Minibinder design against a Phycisphaerales DUF1844 protein

The target was a DUF1844 domain-containing protein from Phycisphaerales, possibly a single domain of it. The site spanned several helices and neighbouring loops, with both hydrophobic and charged side chains. All structures and binding effects described here were computed, and none was measured.

Target sequence: MTDEKPKLIVDEDWKSEANREKEKLASQQAQAAKAKAEQAAKPIEFSDVVRLMASQAAMYLGIIPEPQSQQRILAPDMAKTHIDILGVLEEKTKGNLTEEEASELSETVRELRNIFVETTGAVDKAIAEGKINPDGTPGPNAPADLPADPVGS

Starting binder, a 67-residue minibinder: LLLLLFFFFFFFFFFNGKGYYVPDDLIQDILKEVYGKSKDFIEKIKSDFNDLFEFFSGNDFFKRLFR

Structure prediction before any mutation:
């Protein structure tokens, strides 16, 4: 294993100027990659925990797609669990958060609880109207492909 | 390490529960009014999720875990 990296061999008579331009371009690309890596190395903050739990709750309410499958999931029990965890965090961290952290957590819990109630209510109504089955599959009165067009034929 | 475990635990743990897949157009139709009432907060959640996912997408260990 004497040489694992064959380089393009250029004419050495004019190599010095082309080599400098190549090195400058590579350095600029390396600086951009380094800046991106430094951003990725940031320590986890409390707000990241709150935002992750909120995102998971929203995913289980069908608001954002599940990242691996890109499919929508409706799992209200799982969403409630994540919201309840945030509620426990709110109670157990009282007096130990910055003003900004406490405000974000309180707002997040309040908004997610409201969205949970509205979402479960909308799903229950849709089940009652036959638009969706209790198992998440389209019901007998499900709209045809959206936007649905009432065809008079 | 704790960061990687935290994301691995949440991303892989969450699907094996009582969730069911719902067609994208159906759930968006059902939740249209919910989206309208909480649009600002929902957009914040989506932005936060994208930021978190981008933050960890550069981590080679996480990429291996999500394959």
């Amino acid at each position: 294993m004497t040489d694992e990296k064959p380089k393009l061999i250029v004419d050495e008579d004019w190599k010095s100027e082309a080599n400098r331009e190549k090195e400058k371009l590579a350095s600029q690309q390396a600086q951009a990659a380094k800046a991106k890596a430094e951003q990725a190395a940031k320590p986890i903050e409390f707000s990241d925990v709150v935002r992750l739990m909120a995102s998971q709750a929203a995913m289980y309410l069908g608001i954002i797609p599940e990242p691996q499958s890109q499919q929508r999931i409706l799992a209200p029990d799982m969403a409630k669990t994540h919201i309840d965890i945030l509620g426990v965090l709110e109670e157990k961290t009282k007096g130990n958060l910055t003003e900004e952290e406490a405000s974000e957590l309180s707002e997040t819990v309040r908004e997610l609880r409201n969205i949970f109630v509205e979402t479960t209510g909308a799903v229950d109504k849709a089940i009652a109207e036959g638009k969706i089955n209790p198992d998440g599959t389209p019901g007998p009165n499900a709209p045809a492909d959206l936007p649905a067009d009432p065809v008079g034929s | 390490l704790l960061l990687l475990l935290f994301f691995f635990f949440f991303f892989f743990f969450f699907f094996n529960g009582k969730g069911y897949y719902v067609p994208d157009d159906l759930i968006q139709d059902i939740l249209k009014e919910v989206y309208g009432k909480s649009k600002d907060f929902i957009e914040k959640i989506k932005s936060d999720f994208n930021d978190l996912f981008e933050f960890f997408s550069g981590n080679d260990f996480f990429k291996r875990l999500f394959r």

The first step put threonine in place of the binder's Phe66, a loop residue with no consistent target contact. The edit was predicted to leave the interaction alone. Thr66 reached the target's Gln68, apparently adding little, and the starting design remained the running best.

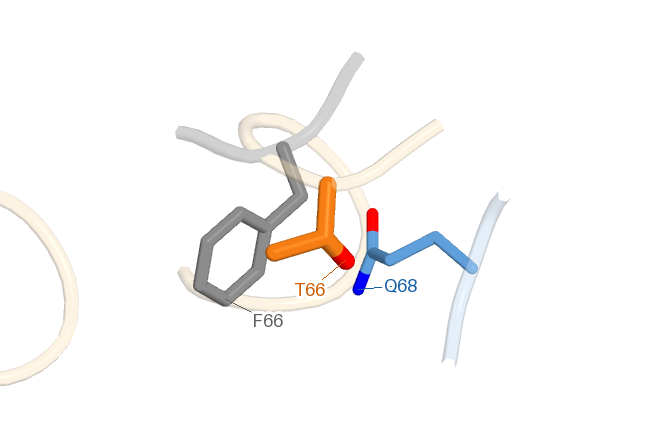
Threonine in place of Phe66 near the target's Gln68, with the old side chain gray, the new one orange and target residues blue. In every panel, a dashed line is a polar contact in that particular model; the text follows the consensus of the predictions, so the two can differ.

Next came phenylalanine in place of the binder's Tyr20. This loop residue paired backbones with the target's Leu74, lay against Leu74, Asp135 and Gly136, and hydrogen-bonded to the backbone of Pro134. The variant was predicted to be an equivalent binder. Phe20 lost only the Pro134 bond, suggesting that the hydroxyl was dispensable.

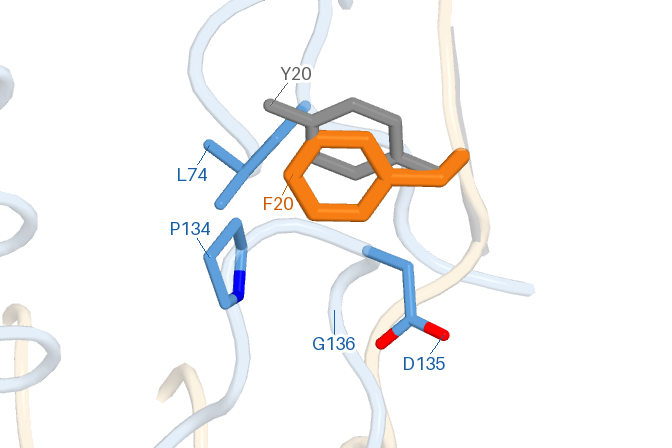
Phenylalanine in place of Tyr20, with the target's Leu74, Pro134, Asp135 and Gly136.

The third step combined methionine in place of the binder's Phe12, which grazed the target's Gln68 from the first helix, with histidine in place of Phe56, a second-helix residue without stable contact. The pair spared predicted affinity. Met12 only brushed the target's Tyr60 and Met78, and His56 found no partner, so probably little was at stake.

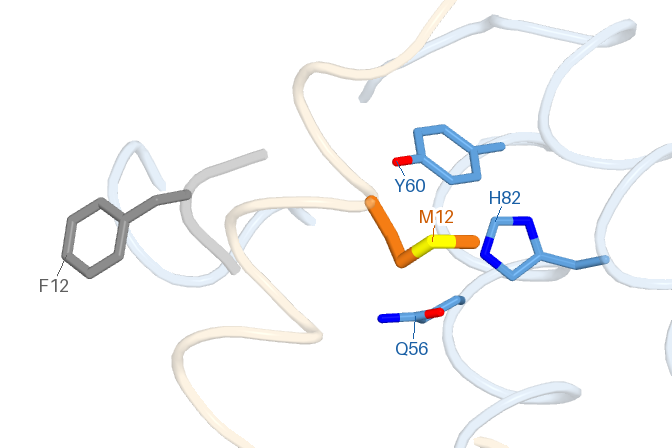
Methionine in place of Phe12, with the target's Gln56, Tyr60 and His82.

Phenylalanine in place of Tyr20 returned alongside leucine in place of the binder's Val22, a loop residue that paired backbones with the target's Arg72 and touched Leu74. Modelled binding held steady. Some nearby packing was lost, but both positions kept their backbone hydrogen bonds, which may have mattered more.

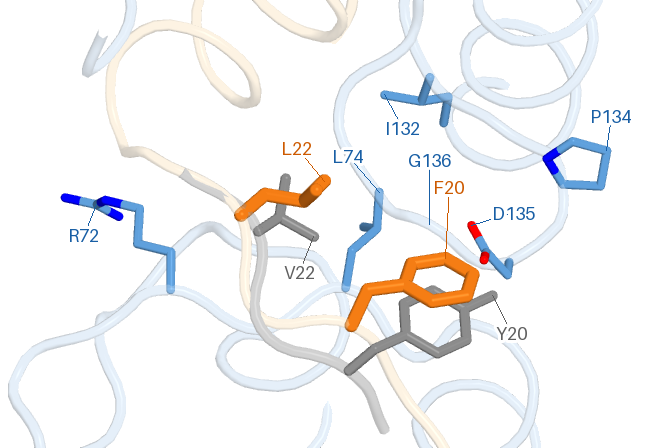
Phenylalanine in place of Tyr20 and leucine in place of Val22, with target residues including Arg72, Leu74 and Asp135.

The fifth step put histidine in place of both Phe14 and Phe15 in the binder's first helix. Phe14 had skimmed the target's Tyr60 and Met78, while Phe15 rested on Ile73. The edits appeared inconsequential for predicted binding. His14 had no lasting contact and His15 just grazed Met78, implying that the Ile73 contact was expendable.

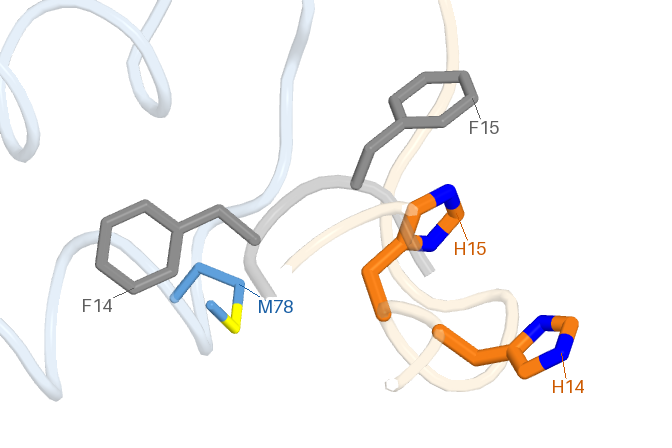
Histidine in place of Phe14 and Phe15, with the target's Met78.

Phenylalanine in place of Tyr20 was then paired with isoleucine in place of the binder's Leu26, which met the target's Ile132 and Pro138 from the second helix. The computed interaction was essentially unchanged. Phe20 again lacked the Pro134 bond, and Ile26 kept Pro138 while trading Ile132 for Leu146, plausibly an even hydrophobic exchange.

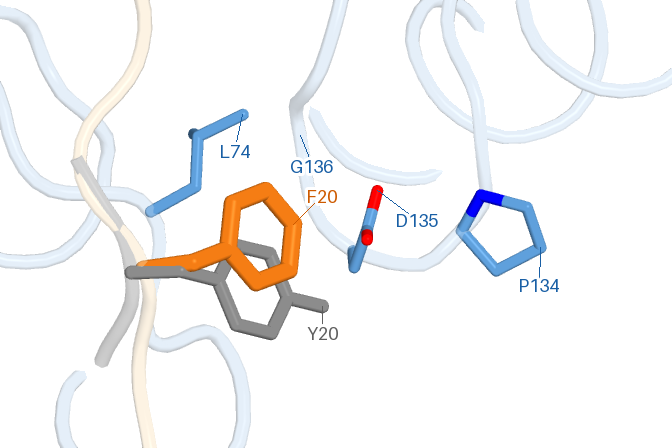
Phenylalanine in place of Tyr20, with the target's Leu74, Pro134, Asp135 and Gly136.

The seventh step put glutamate in place of Phe7 and leucine in place of Phe10, both in the binder's first helix. Only Phe7 had a regular partner, the target's Leu52. The variant was expected to bind as well as the running best. Neither new residue engaged the target, so Phe7's contact seemed to contribute little.

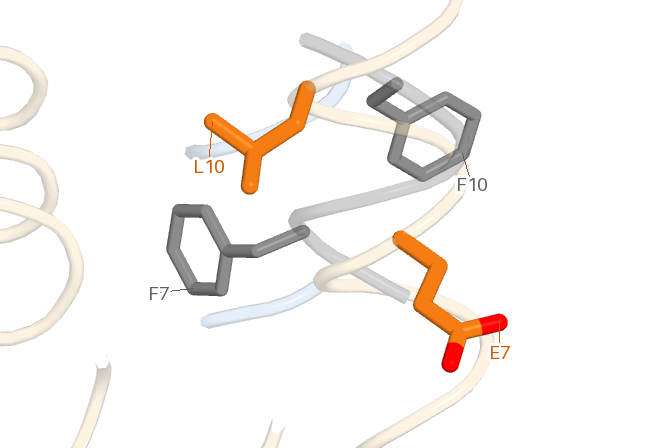
Glutamate in place of Phe7 and leucine in place of Phe10, with no target residue close enough to draw.

Tyrosine in place of the binder's Phe6, which also leaned on the target's Leu52, came with serine in place of Tyr20. Predicted affinity was preserved. Tyr6 lost its contact. Ser20 gave up the ring's packing and the Pro134 bond, but kept the Leu74 pairing and hydrogen-bonded to the backbone of the target's Asp135. Position 20 therefore seemed to work mainly through its backbone.

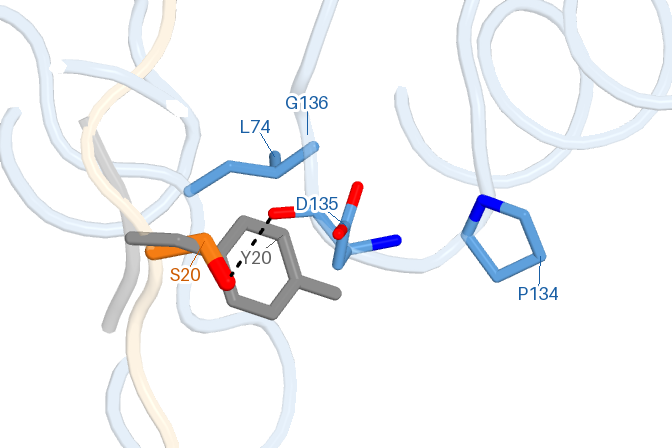
Serine in place of Tyr20, with the target's Leu74, Pro134, Asp135 and Gly136.

The ninth step isolated histidine in place of the binder's Phe14, the residue skimming the target's Tyr60 and Met78. Modelled binding stayed level. His14 again made no persistent contact, consistent with a peripheral position.

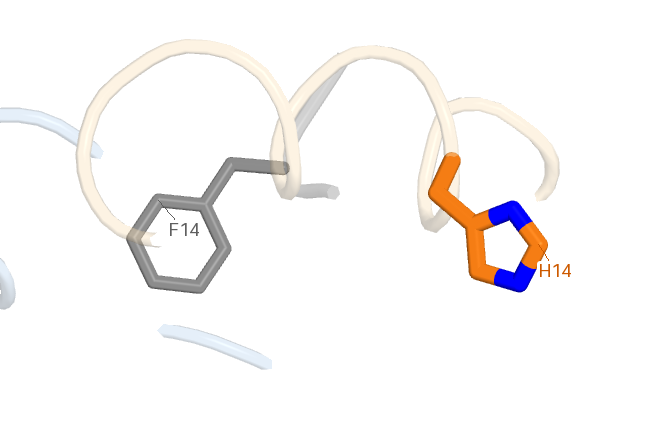
Histidine in place of Phe14, with no target residue close enough to draw.

Methionine in place of the binder's Tyr35 followed. From the second helix, the tyrosine touched the target's Ile63 and hydrogen-bonded to the backbone of Gly62. The edit appeared neutral for predicted binding. Met35 lost the bond but stayed against Ile63, where hydrophobic contact apparently sufficed.

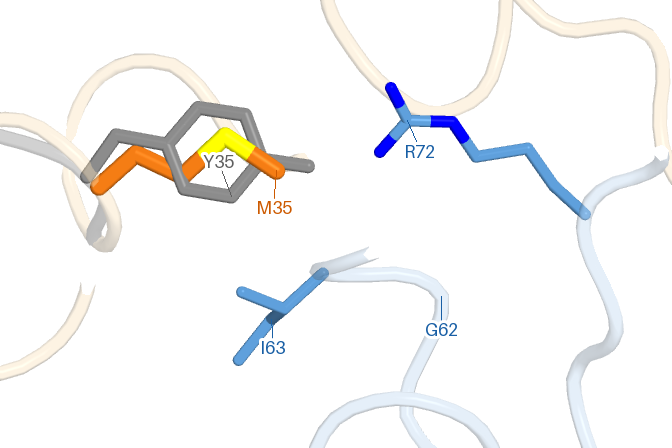
Methionine in place of Tyr35, with the target's Gly62, Ile63 and Arg72.

The eleventh step put leucine in place of the binder's Tyr21, a loop residue lying against the target's Gln71 and Ile73. The predicted interaction barely moved. Leu21 retained only Gln71, again suggesting that covering Ile73 counted for little. The starting design was still the running best.

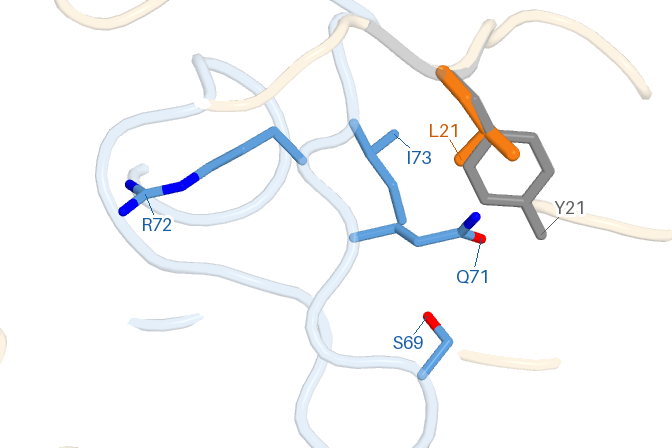
Leucine in place of Tyr21, with the target's Ser69, Gln71, Arg72 and Ile73.

Next was arginine in place of the binder's Phe55, which rested on the target's Gln39 and Ala40 from the second helix. The variant was predicted to be a stronger binder and became the running best. Arg55 kept those contacts, reached the target's Lys42, hydrogen-bonded to the backbones of Lys42 and Pro43, and formed a salt bridge with the target's Asp48. Backbone carbonyls and a carboxylate suit a positively charged hydrogen-bond donor, so arginine probably used partners that phenylalanine could not.

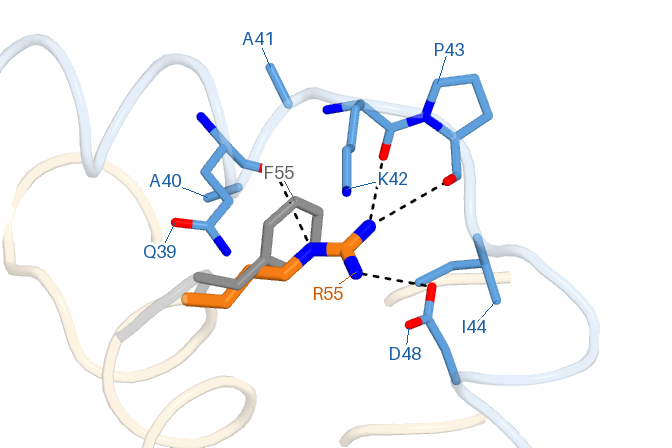
Arginine in place of Phe55, with target residues including Gln39, Ala40, Lys42, Pro43 and Asp48.

The thirteenth step put glutamate in place of the binder's Asp25, a second-helix residue at the fringe of the target's Leu146. Computed affinity was unaffected and the edit was not kept. Glu25 had the same charge and the same faint contact, so the extra length likely offered nothing.

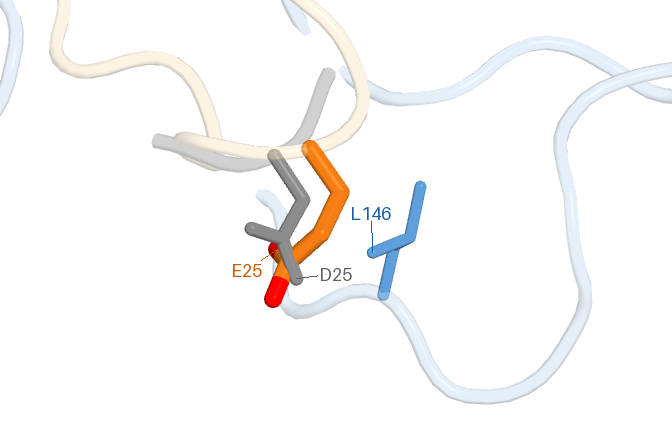
Glutamate in place of Asp25, with the target's Leu146.

Methionine in place of the binder's Phe49 was then combined with tyrosine in place of Phe61. Phe49, in the second helix, sat against the target's Ser55, Ile64 and Pro67, while Phe61, in the third, had no stable contact. Predicted binding improved, and both edits joined Arg55 in the running best. Met49 kept the same partners and Tyr61 gained none. Elsewhere, the binder's Phe53 reached the target's Gln68, and the binder's Leu65 met the target's Leu52 and hydrogen-bonded through its backbone to Gln56. Flexible methionine may have let this region settle closer, but neither edit was tested alone.

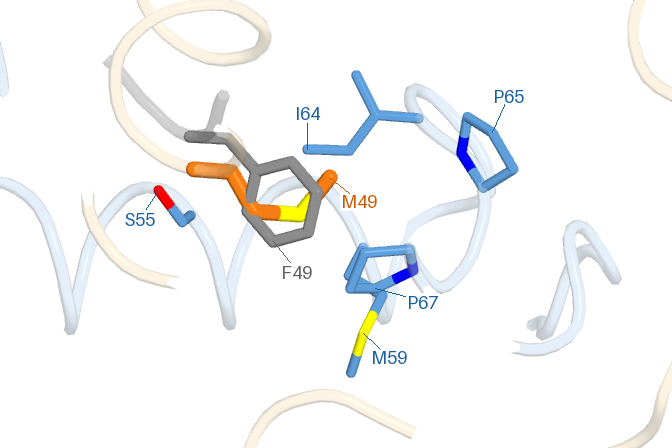
Methionine in place of Phe49, with the target's Ser55, Met59, Ile64, Pro65 and Pro67.

The fifteenth step put leucine in place of the binder's Phe66, which by now lay against the target's Leu52 and Pro67 and made a backbone hydrogen bond to Gln68. The edit appeared detrimental to predicted binding and was dropped. The pose shifted, Leu66 held no contact, the binder's Leu65 lost its new contacts, and the binder's Arg67 lost a salt bridge to the target's Glu66. The ring probably anchored this tail once it was docked, which would explain why threonine was tolerated earlier, when Phe66 was not engaged.

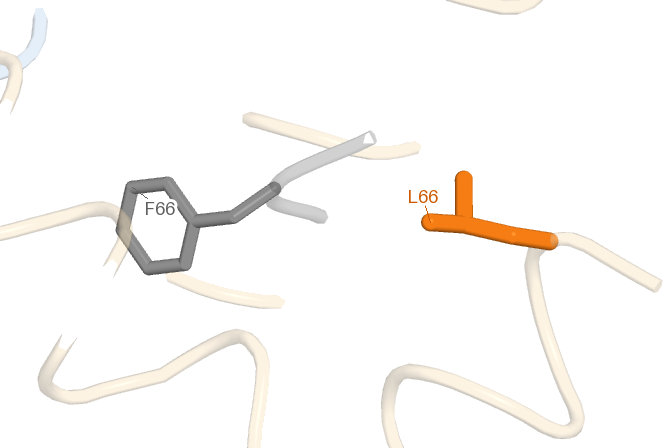
Leucine in place of Phe66, with no target residue close enough to draw.

Tryptophan in place of the binder's Ile42 altered a second-helix residue touching the target's Ile63. The predicted interaction weakened greatly, and the edit was discarded. Trp42 contacted the target's Ala58, Ile63, Ile64 and Ile115, but the binder lost Tyr35's hydrogen bond to the target's Ile63 backbone, Ile45's contact with Ser55 and Arg67's salt bridge. Despite its wider reach, the bulky ring probably crowded this hydrophobic patch and disturbed the fit around it.

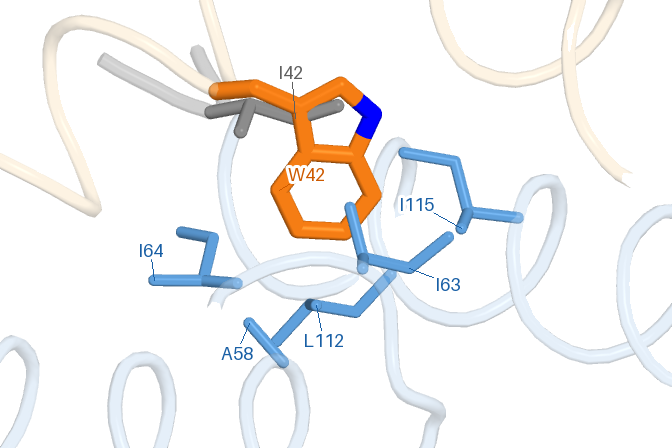
Tryptophan in place of Ile42, with the target's Ala58, Ile63, Ile64, Leu112 and Ile115.

The best design overall carried methionine in place of Phe49, arginine in place of Phe55 and tyrosine in place of Phe61. It was predicted to bind far better than the start, with a confidently modelled interface.

Final sequence: LLLLLFFFFFFFFFFNGKGYYVPDDLIQDILKEVYGKSKDFIEKIKSDMNDLFERFSGNDYFKRLFR

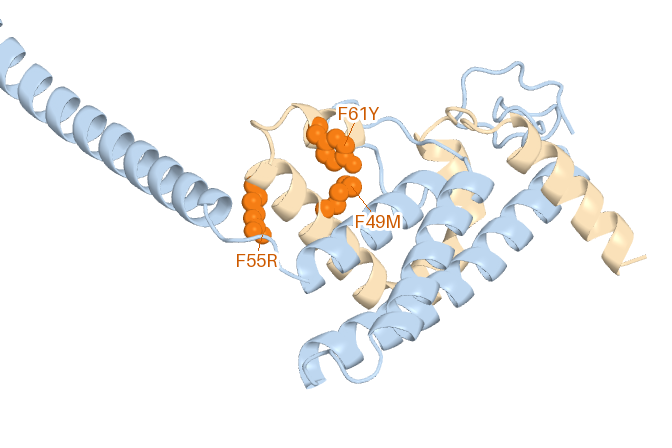
The final complex, with the target pale blue, the binder pale orange and the changed side chains as orange spheres.

The predictions favored a binder whose second helix laid hydrophobic side chains along the target, including Ile30 against Ala122, Val123 and Ala126, and Phe41 against Leu112 and Ile115, although those positions were never varied. Binder positions 20 and 22 paired backbones with the target's Leu74 and Arg72 and tolerated the side chains tried. The clearest preference was for arginine at binder position 55, facing the target's Asp48 and nearby backbone carbonyls. Methionine at 49 was favored together with tyrosine at 61, and in that setting so was phenylalanine at 66, against the target's Leu52 and Pro67. The models argued against shrinking that docked ring to leucine and, most strongly, against tryptophan at position 42, where the smaller isoleucine fitted beside the target's Ile63.